Student: The target, the regulatory protein RecX from Actinomycetes, offers a mostly helical site where hydrophobic side chains lie among arginines. How does a nanobody cover the greasy parts while accommodating the charges?

The target sequence is MTGRDDPQISEKDHGDPAARARQVCLRLLTLAPRTRAQLADGLRKRGIPDEAIHEVLDRFEEVGLIDDAAFARAWVESRHYSRGLAGRALSAELKQRGVAAEEIRAAIDERLDPEAEVAAARRLVERRLAGSRGLPAEQRTRRLAGMLARKGYPPGLAFRVIREAMEAEGEAAFPEDEPSFEEADPDTE

The starting binder is QVQLQESGGGLVQAGGSLRLSCAASGTITGRTIMGWYRQAPGKQREWVAGIAIGGLSAYADFVKGRFTISRDNAKNTVFLQMNSLKPEDTAVYYCNRGELYNPGGDAPWGKGTQVTVSS

This is the structural model for those sequences.
Amino acid sequence: MTGRDDPQISEKDHGDPAARARQVCLRLLTLAPRTRAQLADGLRKRGIPDEAIHEVLDRFEEVGLIDDAAFARAWVESRHYSRGLAGRALSAELKQRGVAAEEIRAAIDERLDPEAEVAAARRLVERRLAGSRGLPAEQRTRRLAGMLARKGYPPGLAFRVIREAMEAEGEAAFPEDEPSFEEADPDTE
Amino acid sequence: QVQLQESGGGLVQAGGSLRLSCAASGTITGRTIMGWYRQAPGKQREWVAGIAIGGLSAYADFVKGRFTISRDNAKNTVFLQMNSLKPEDTAVYYCNRGELYNPGGDAPWGKGTQVTVSS
Repeated sequence: MTGRDDPQISEKDHGDPAARARQVCLRLLTLAPRTRAQLADGLRKRGIPDEAIHEVLDRFEEVGLIDDAAFARAWVESRHYSRGLAGRALSAELKQRGVAAEEIRAAIDERLDPEAEVAAARRLVERRLAGSRGLPAEQRTRRLAGMLARKGYPPGLAFRVIREAMEAEGEAAFPEDEPSFEEADPDTE
Repeated sequence: QVQLQESGGGLVQAGGSLRLSCAASGTITGRTIMGWYRQAPGKQREWVAGIAIGGLSAYADFVKGRFTISRDNAKNTVFLQMNSLKPEDTAVYYCNRGELYNPGGDAPWGKGTQVTVSS
């Protein structure tokens, strides 16, 4: 019993799939910057066949409407500046967004030089240094190293920066008091 | 640096029409996607329509059929023809480039152009 008419799904979306793909890509791109992989996923979710997806995205790349290398460069600059992320973390975020490994490596090499990386690590450690002051040095080092590892800094750089910051803190915590004259320097000759 | 300036807004009765213009100055690539956005009081800014080089366009579901986006590449100007206006279209309308990631944060917005649709 009960043959309920299902209303026939409208056929108005079975026009040229490449034309539909171009319209969807334009809408997605005017909402936010997208990688090729993000656009491909959006098109698949809308039922567009892979052949049309590749045809349209190849054309969009050719004419510059998508550019994963430019996306990666902008991402590296923005996330390093705003969040202090370094190579490994930047690579993971870009890989998650579907950027090819070659383009990730090129963007990091171009935009994140070794001295900027060291300076960023120092700033991150200095901001967090006081929060662990009551702990044993080994435990402070482990906490700070974990934070730098999560932000993508190499372990060797991380331990060096932490050691230098803790040594500088020790000197600041025990400055040469003006009133204290114990242990005056012996005469120079 | 590209500066964008919106114009063409105003007060119009429901059912009326307006044509908005977005003029760009400075250097702009031929591969830019231009978009129109709007913001009503107390609401988030929302995308209305977009257009790419070559004239390909797309519209938000709420405005399709009433608005038409077009582009004059020689004058570096984008237009939004708005027909059959409704009071709910009342908003400040902005144009912007909506396609490339901007590492300096949000893309700068212009002052926009006010559209007010009376009953």

Tutor: We can compare variants with the working design, the best so far. All structures and binding effects here are computed predictions, not measurements. Numbering is sequential along each chain, not an antibody scheme.

Student: Binder I33 rests on target L26, L29, T30 and L65, and binder A52 on L65. Would I33→W with A52→V make a stronger or weaker candidate?

Tutor: Weaker, by prediction. No reliable pose emerges, so crowding by the larger side chains is only a guess.

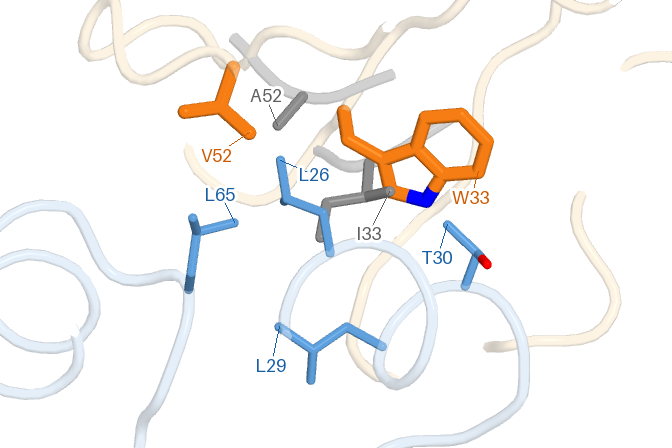
I33→W and A52→V by target L26, L29, T30 and L65, with old side chains gray, new ones orange and target residues blue. These views use one predicted model apiece and draw its polar contacts as dashes; the discussion ignores those that don't recur across predictions.

Student: Binder R31 lies against target G64, while G54 has no lasting contact. Do R31→K and G54→L tighten binding?

Tutor: Yes, predicted binding is tighter, and both carry forward. K31 only grazes G64 and L54 finds no steady partner. The pose shifts, rearranging contacts of binder Y37 and W47, but nothing clearly explains the gain.

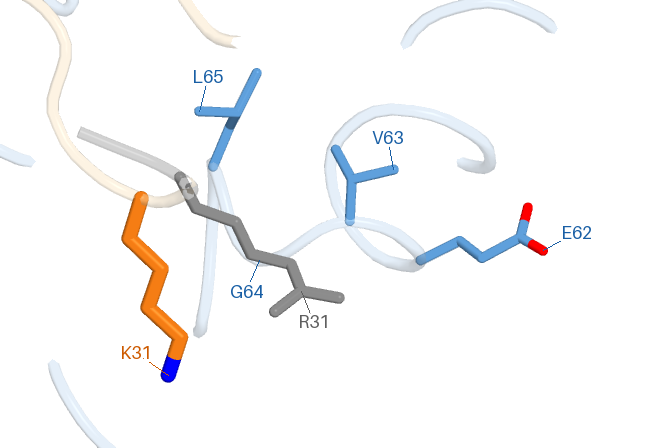
R31→K near target E62 through L65.

Student: In the binder's CDR3, R97 brushes target T30, Y101 brushes P33, G104 skims W75 and R79, and P103 sits on F71, A74 and W75. After R97→L, Y101→L, P103→Y and G104→K, is binding more or less avid?

Tutor: Apparently neither in the prediction, so the working design stays. L101 reaches target A70 and F71, and Y103 adds P33 and a hydrogen bond to F71's backbone. Binder G98 loses its backbone bond to T30 as the pose moves, perhaps offsetting this.

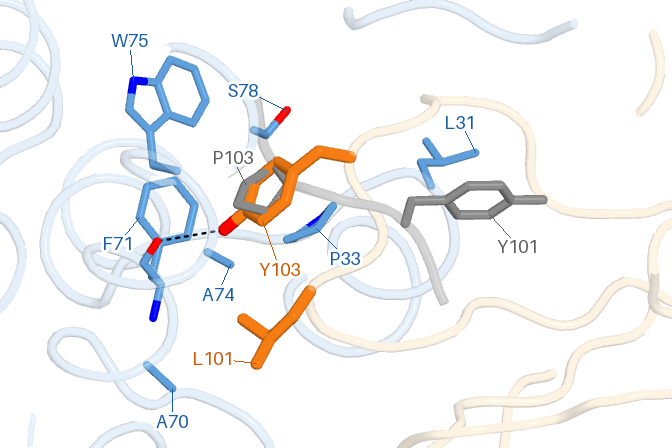
P103→Y and Y101→L by target P33, A70, F71 and W75.

Student: Binder I53 touches target V63, and L56 touches L26 and F60, with Y101 and P103 as before. Any benefit from I53→S, L56→I, Y101→F and P103→F?

Tutor: Yes, a predicted benefit, and all are kept. F101 meets target I66, D67, A70 and F71, while F103 spans P33, F71, A74, W75 and S78. Since S53 and I56 make less contact, the rings plausibly help by burying surface, though no edit is isolated.

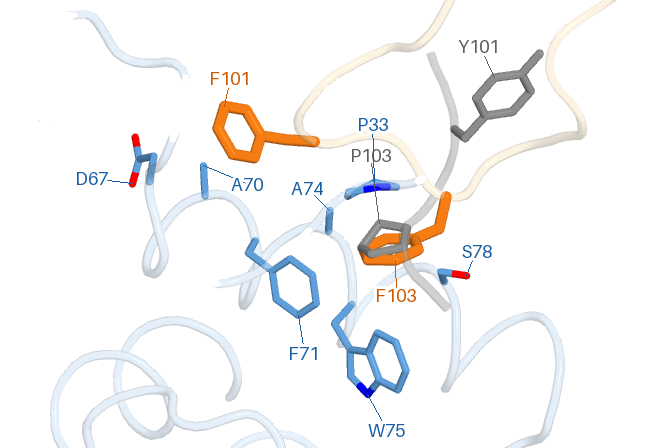
P103→F and Y101→F by target P33, D67, F71 and W75.

Student: Binder A58 contacts target Q23, while S57, G98 and E99 graze L26, T30 and P33 respectively. Sort S57→Y, A58→P, G98→E and E99→K together: stronger, weaker or no change?

Tutor: A far weaker predicted binder, without a dependable pose. Adding proline or replacing glycine might strain the backbone.

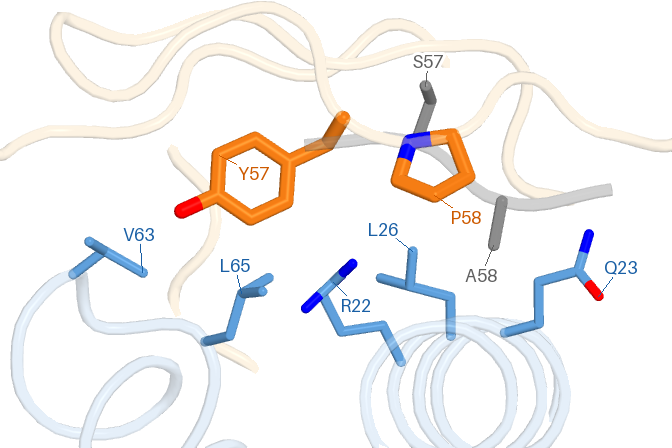
A58→P and S57→Y near target R22, Q23 and L26.

Student: Binder L100 leans on target L29 and L65, and F103 covers the patch around W75. Would L100→V with F103→Y be stronger or weaker?

Tutor: Weaker, the prediction suggests. V100 loses L29, and Y103 merely skims target W75, S78 and R79. Valine may be too short, or the hydroxyl awkward in this pose.

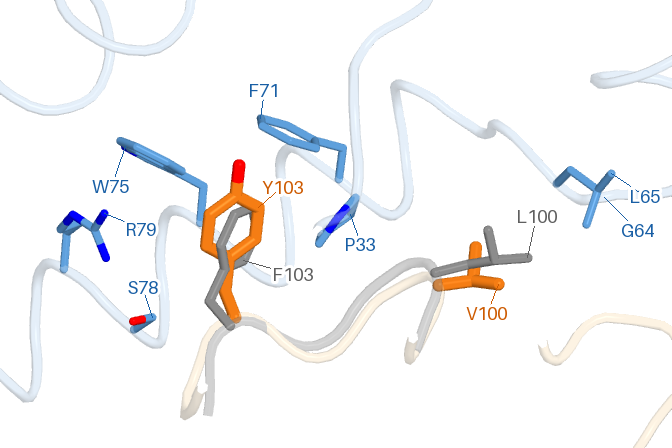
F103→Y and L100→V by target L65, W75, S78 and R79.

Student: Binder Y59 hydrogen-bonds through its backbone to target Q23, and D106 has no steady partner. Do Y59→S and D106→Y bind more tightly?

Tutor: Yes, as modelled, and both join the working design. S59 keeps its bond. Y106 lies along target T30 through P33 and hydrogen-bonds to the backbone of L29 and A32, while binder Y37 and N96 gain bonds to T30. This network probably explains the improvement.

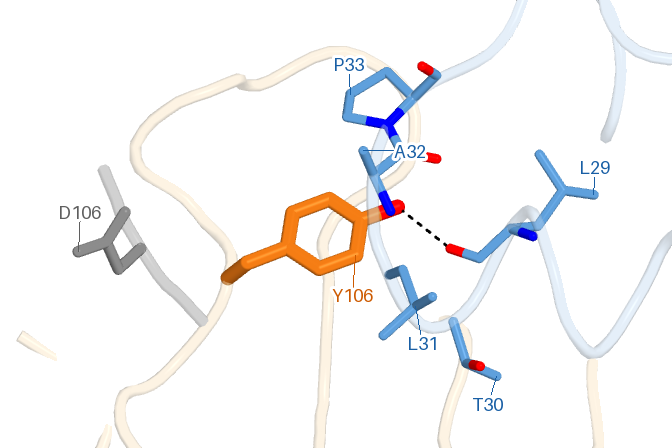
D106→Y by target L29 through P33, with the old binder laid onto the new pose.

Student: Binder L54 now touches target V63, S57 grazes R22 and L26, and F103 and Y106 hold their patches. After L54→N, S57→T, F103→P and Y106→D, is binding more or less avid?

Tutor: Far less avid, by prediction. P103 retains only target A74 and W75, D106 disengages, and the bonds to T30 vanish. Those reversions likely matter most, since contacts at 54 and 57 change little.

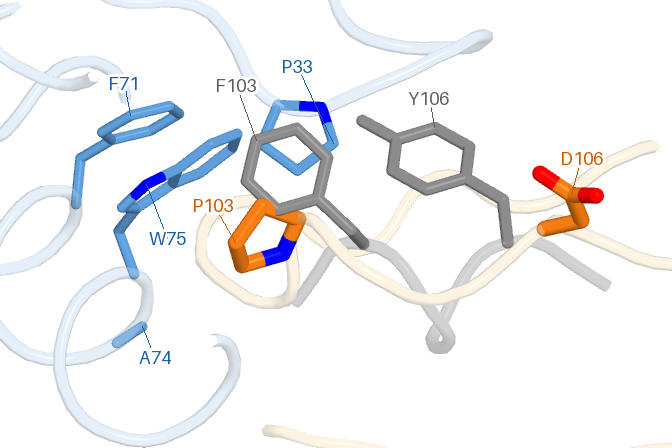
F103→P and Y106→D with target P33, F71, A74 and W75, the old binder overlaid on the new pose.

Student: Binder S53 brushes target V63 and L65, and L100 bridges L29 and L65. Any benefit from S53→Y with L100→F?

Tutor: None; it's a predicted liability. Y53 has no stable contact, F100 loses L29, and the bonds to target T30 break. Leucine's shape may fit better than a ring.

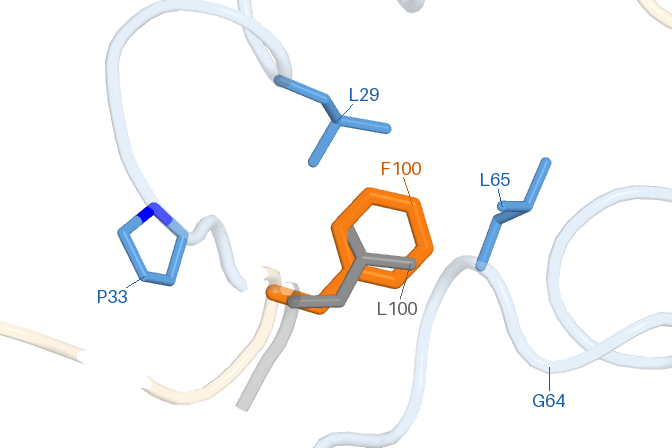
L100→F among target L29, P33, G64 and L65.

Student: Binder S53 and S57 make only those glancing contacts. Where does S53→G with S57→A fall: stronger, weaker or no change?

Tutor: No predicted change, so neither is kept. G53 loses contact and A57 still grazes target L26, suggesting both hydroxyls are dispensable.

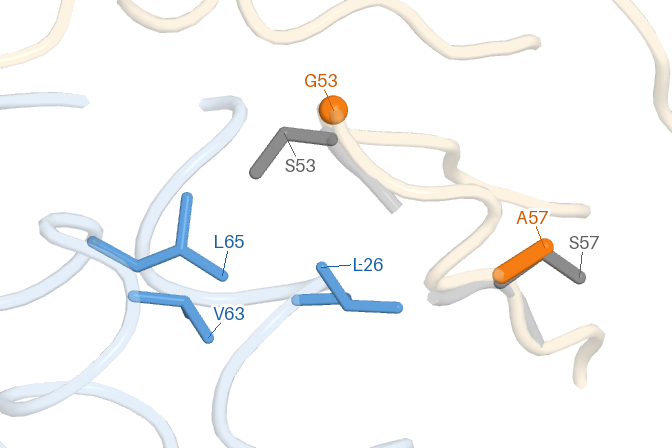
S57→A and S53→G near target L26, V63 and L65.

Student: Binder I56 rests on target R22, L26 and F60, beside the glancing S57, while N96 and Y106 bond to target backbone. Would I56→R, S57→T, N96→R and Y106→N be stronger or weaker?

Tutor: Weaker, as computed. R56 nears the like charge of target R59, R96 touches T30 without the bond, and N106 loses contact. Repulsion and lost packing could both contribute.

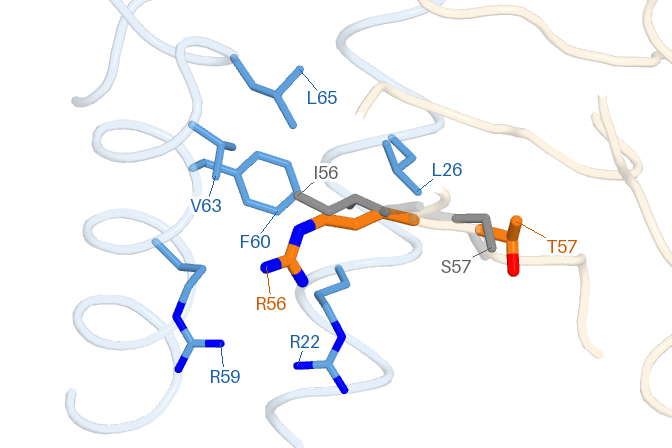
I56→R and S57→T by target R22, L26, R59 and F60.

Student: From those same contacts at binder I56 and N96, do I56→M and N96→S tighten binding?

Tutor: No, predicted binding is essentially unchanged, and the working design stands. M56 covers the same residues, while S96 only brushes target T30, so that bond seems expendable.

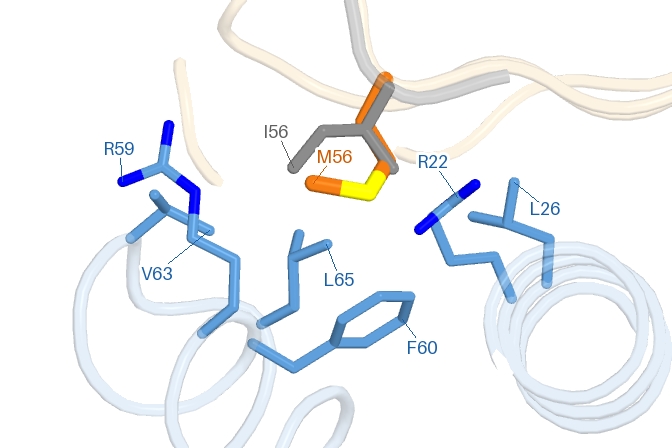
I56→M by target R22, L26 and F60.

Student: Binder G30 grazes target L65, and G50 grazes L26 and T30. After G30→P and G50→V, is binding more or less avid?

Tutor: Neither, as modelled, so both are dropped. P30 lacks steady contact. V50 settles on L26 and T30, but binder I56 trades target R22 and F60 for V63, possibly cancelling any gain.

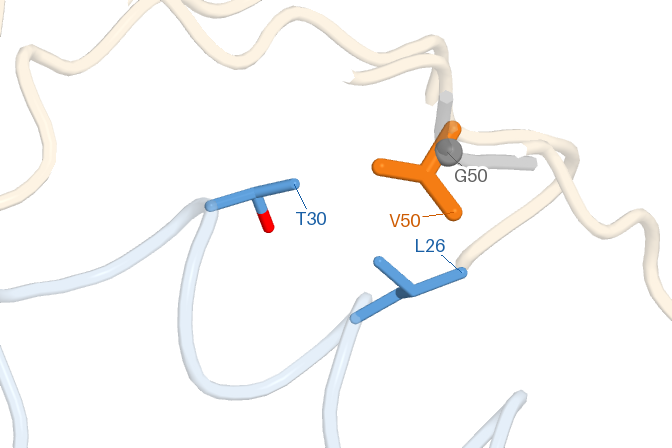
G50→V beside target L26 and T30.

Student: With binder G30, G50 and S57 still making light contact, and I56 on target R22, L26 and F60, any benefit from G30→I, G50→V, I56→F and S57→F?

Tutor: No predicted benefit or harm, and none is retained. V50 packs as before, and F56 covers target L26, F60, V63 and L65. Losses elsewhere, including binder D61's bond to Q23, may balance this.

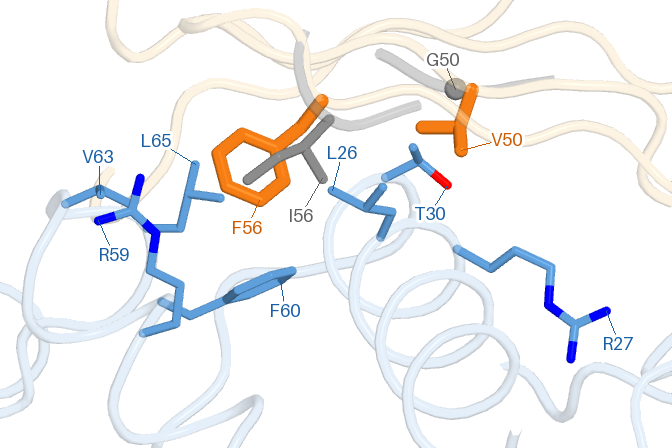
I56→F and G50→V by target L26, T30, F60, V63 and L65.

Student: Binder G50 skims target L26 and T30, L54 touches V63, S59 bonds to Q23, and Y106 lines L29 through P33. Sort G50→A, L54→R, S59→D and Y106→R: stronger, weaker or no change?

Tutor: A stronger predicted binder, so all carry forward. A50 presses on L26, D59 keeps the backbone bond, and R106 contacts target L31 and bonds to its backbone. R54 holds V63 despite nearby target R59. These contacts don't readily explain the gain.

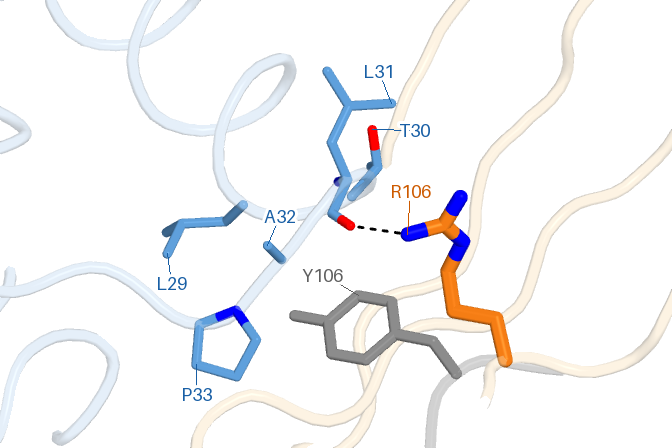
Y106→R by target L29 through P33.

Student: Binder I33 sits on target L26, L29 and T30, and F103 on the W75 patch. Would I33→F with F103→K be stronger or weaker?

Tutor: Far weaker, by prediction. F33 loses L26, and K103 leaves its patch for a salt bridge with target E77, close to positive R111. The ion pair probably cannot replace the hydrophobic packing.

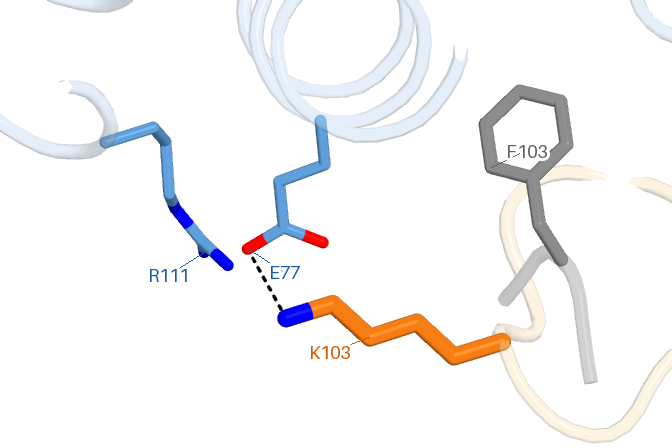
F103→K near target E77 and R111, with the old binder laid onto the new pose.

Student: Binder A58 meets target Q23, while S57 grazes L26, N96 now grazes T30, and N102 brushes P33 and A74. Do S57→F, A58→Y, N96→L and N102→L tighten binding?

Tutor: No, predicted binding is weaker. L96 rests on T30, and Y58 reaches target R22, L26 and F60 as binder I56 loses L26. The tyrosine may compete with its neighbour for that surface.

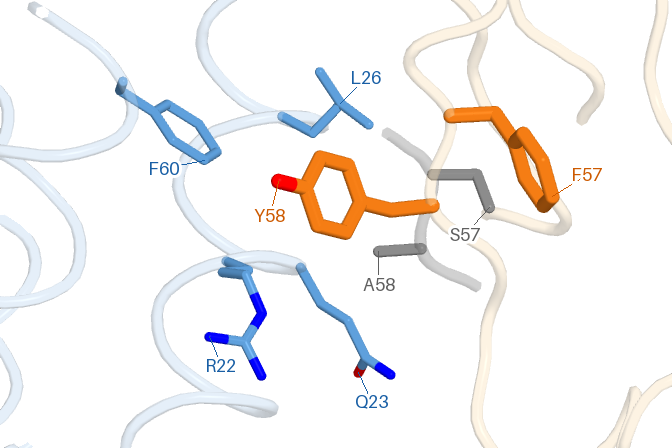
A58→Y and S57→F by target R22, Q23, L26 and F60.

Student: Which design is best overall?

Tutor: The one carrying R31→K, G50→A, I53→S, G54→R, L56→I, Y59→D, Y101→F, P103→F and D106→R, predicted to bind far better than the start.

Its sequence is QVQLQESGGGLVQAGGSLRLSCAASGTITGKTIMGWYRQAPGKQREWVAAIASRGISADADFVKGRFTISRDNAKNTVFLQMNSLKPEDTAVYYCNRGELFNFGGRAPWGKGTQVTVSS

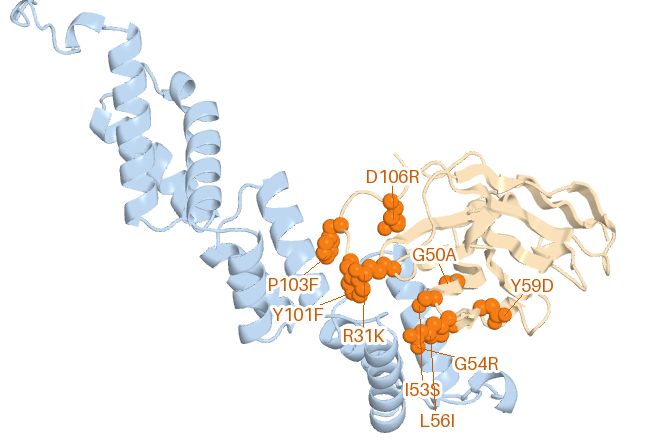
The final complex, with target pale blue, binder pale orange, and side chains differing from the start as orange spheres.

Student: What does this target want from a binder?

Tutor: The predictions favor fitted hydrophobic side chains. Binder I33 and L100 cover the surface around target L29, and isoleucine, methionine or phenylalanine at 56 covers L26 and F60. Phenylalanines at 101 and 103 lie on the target's A70 and W75 patches. Among polar contacts, they favor tyrosine or arginine at 106, long enough to reach backbone around target L31, alongside bonds from binder Y37 to T30 and from D59 and D61 to Q23.

Because edits come in groups, the warnings are inferences: avoid aromatics at binder 33, valine or phenylalanine at 100, arginine at 56, proline or tyrosine at 58, short polar residues at 106, and replacing F103.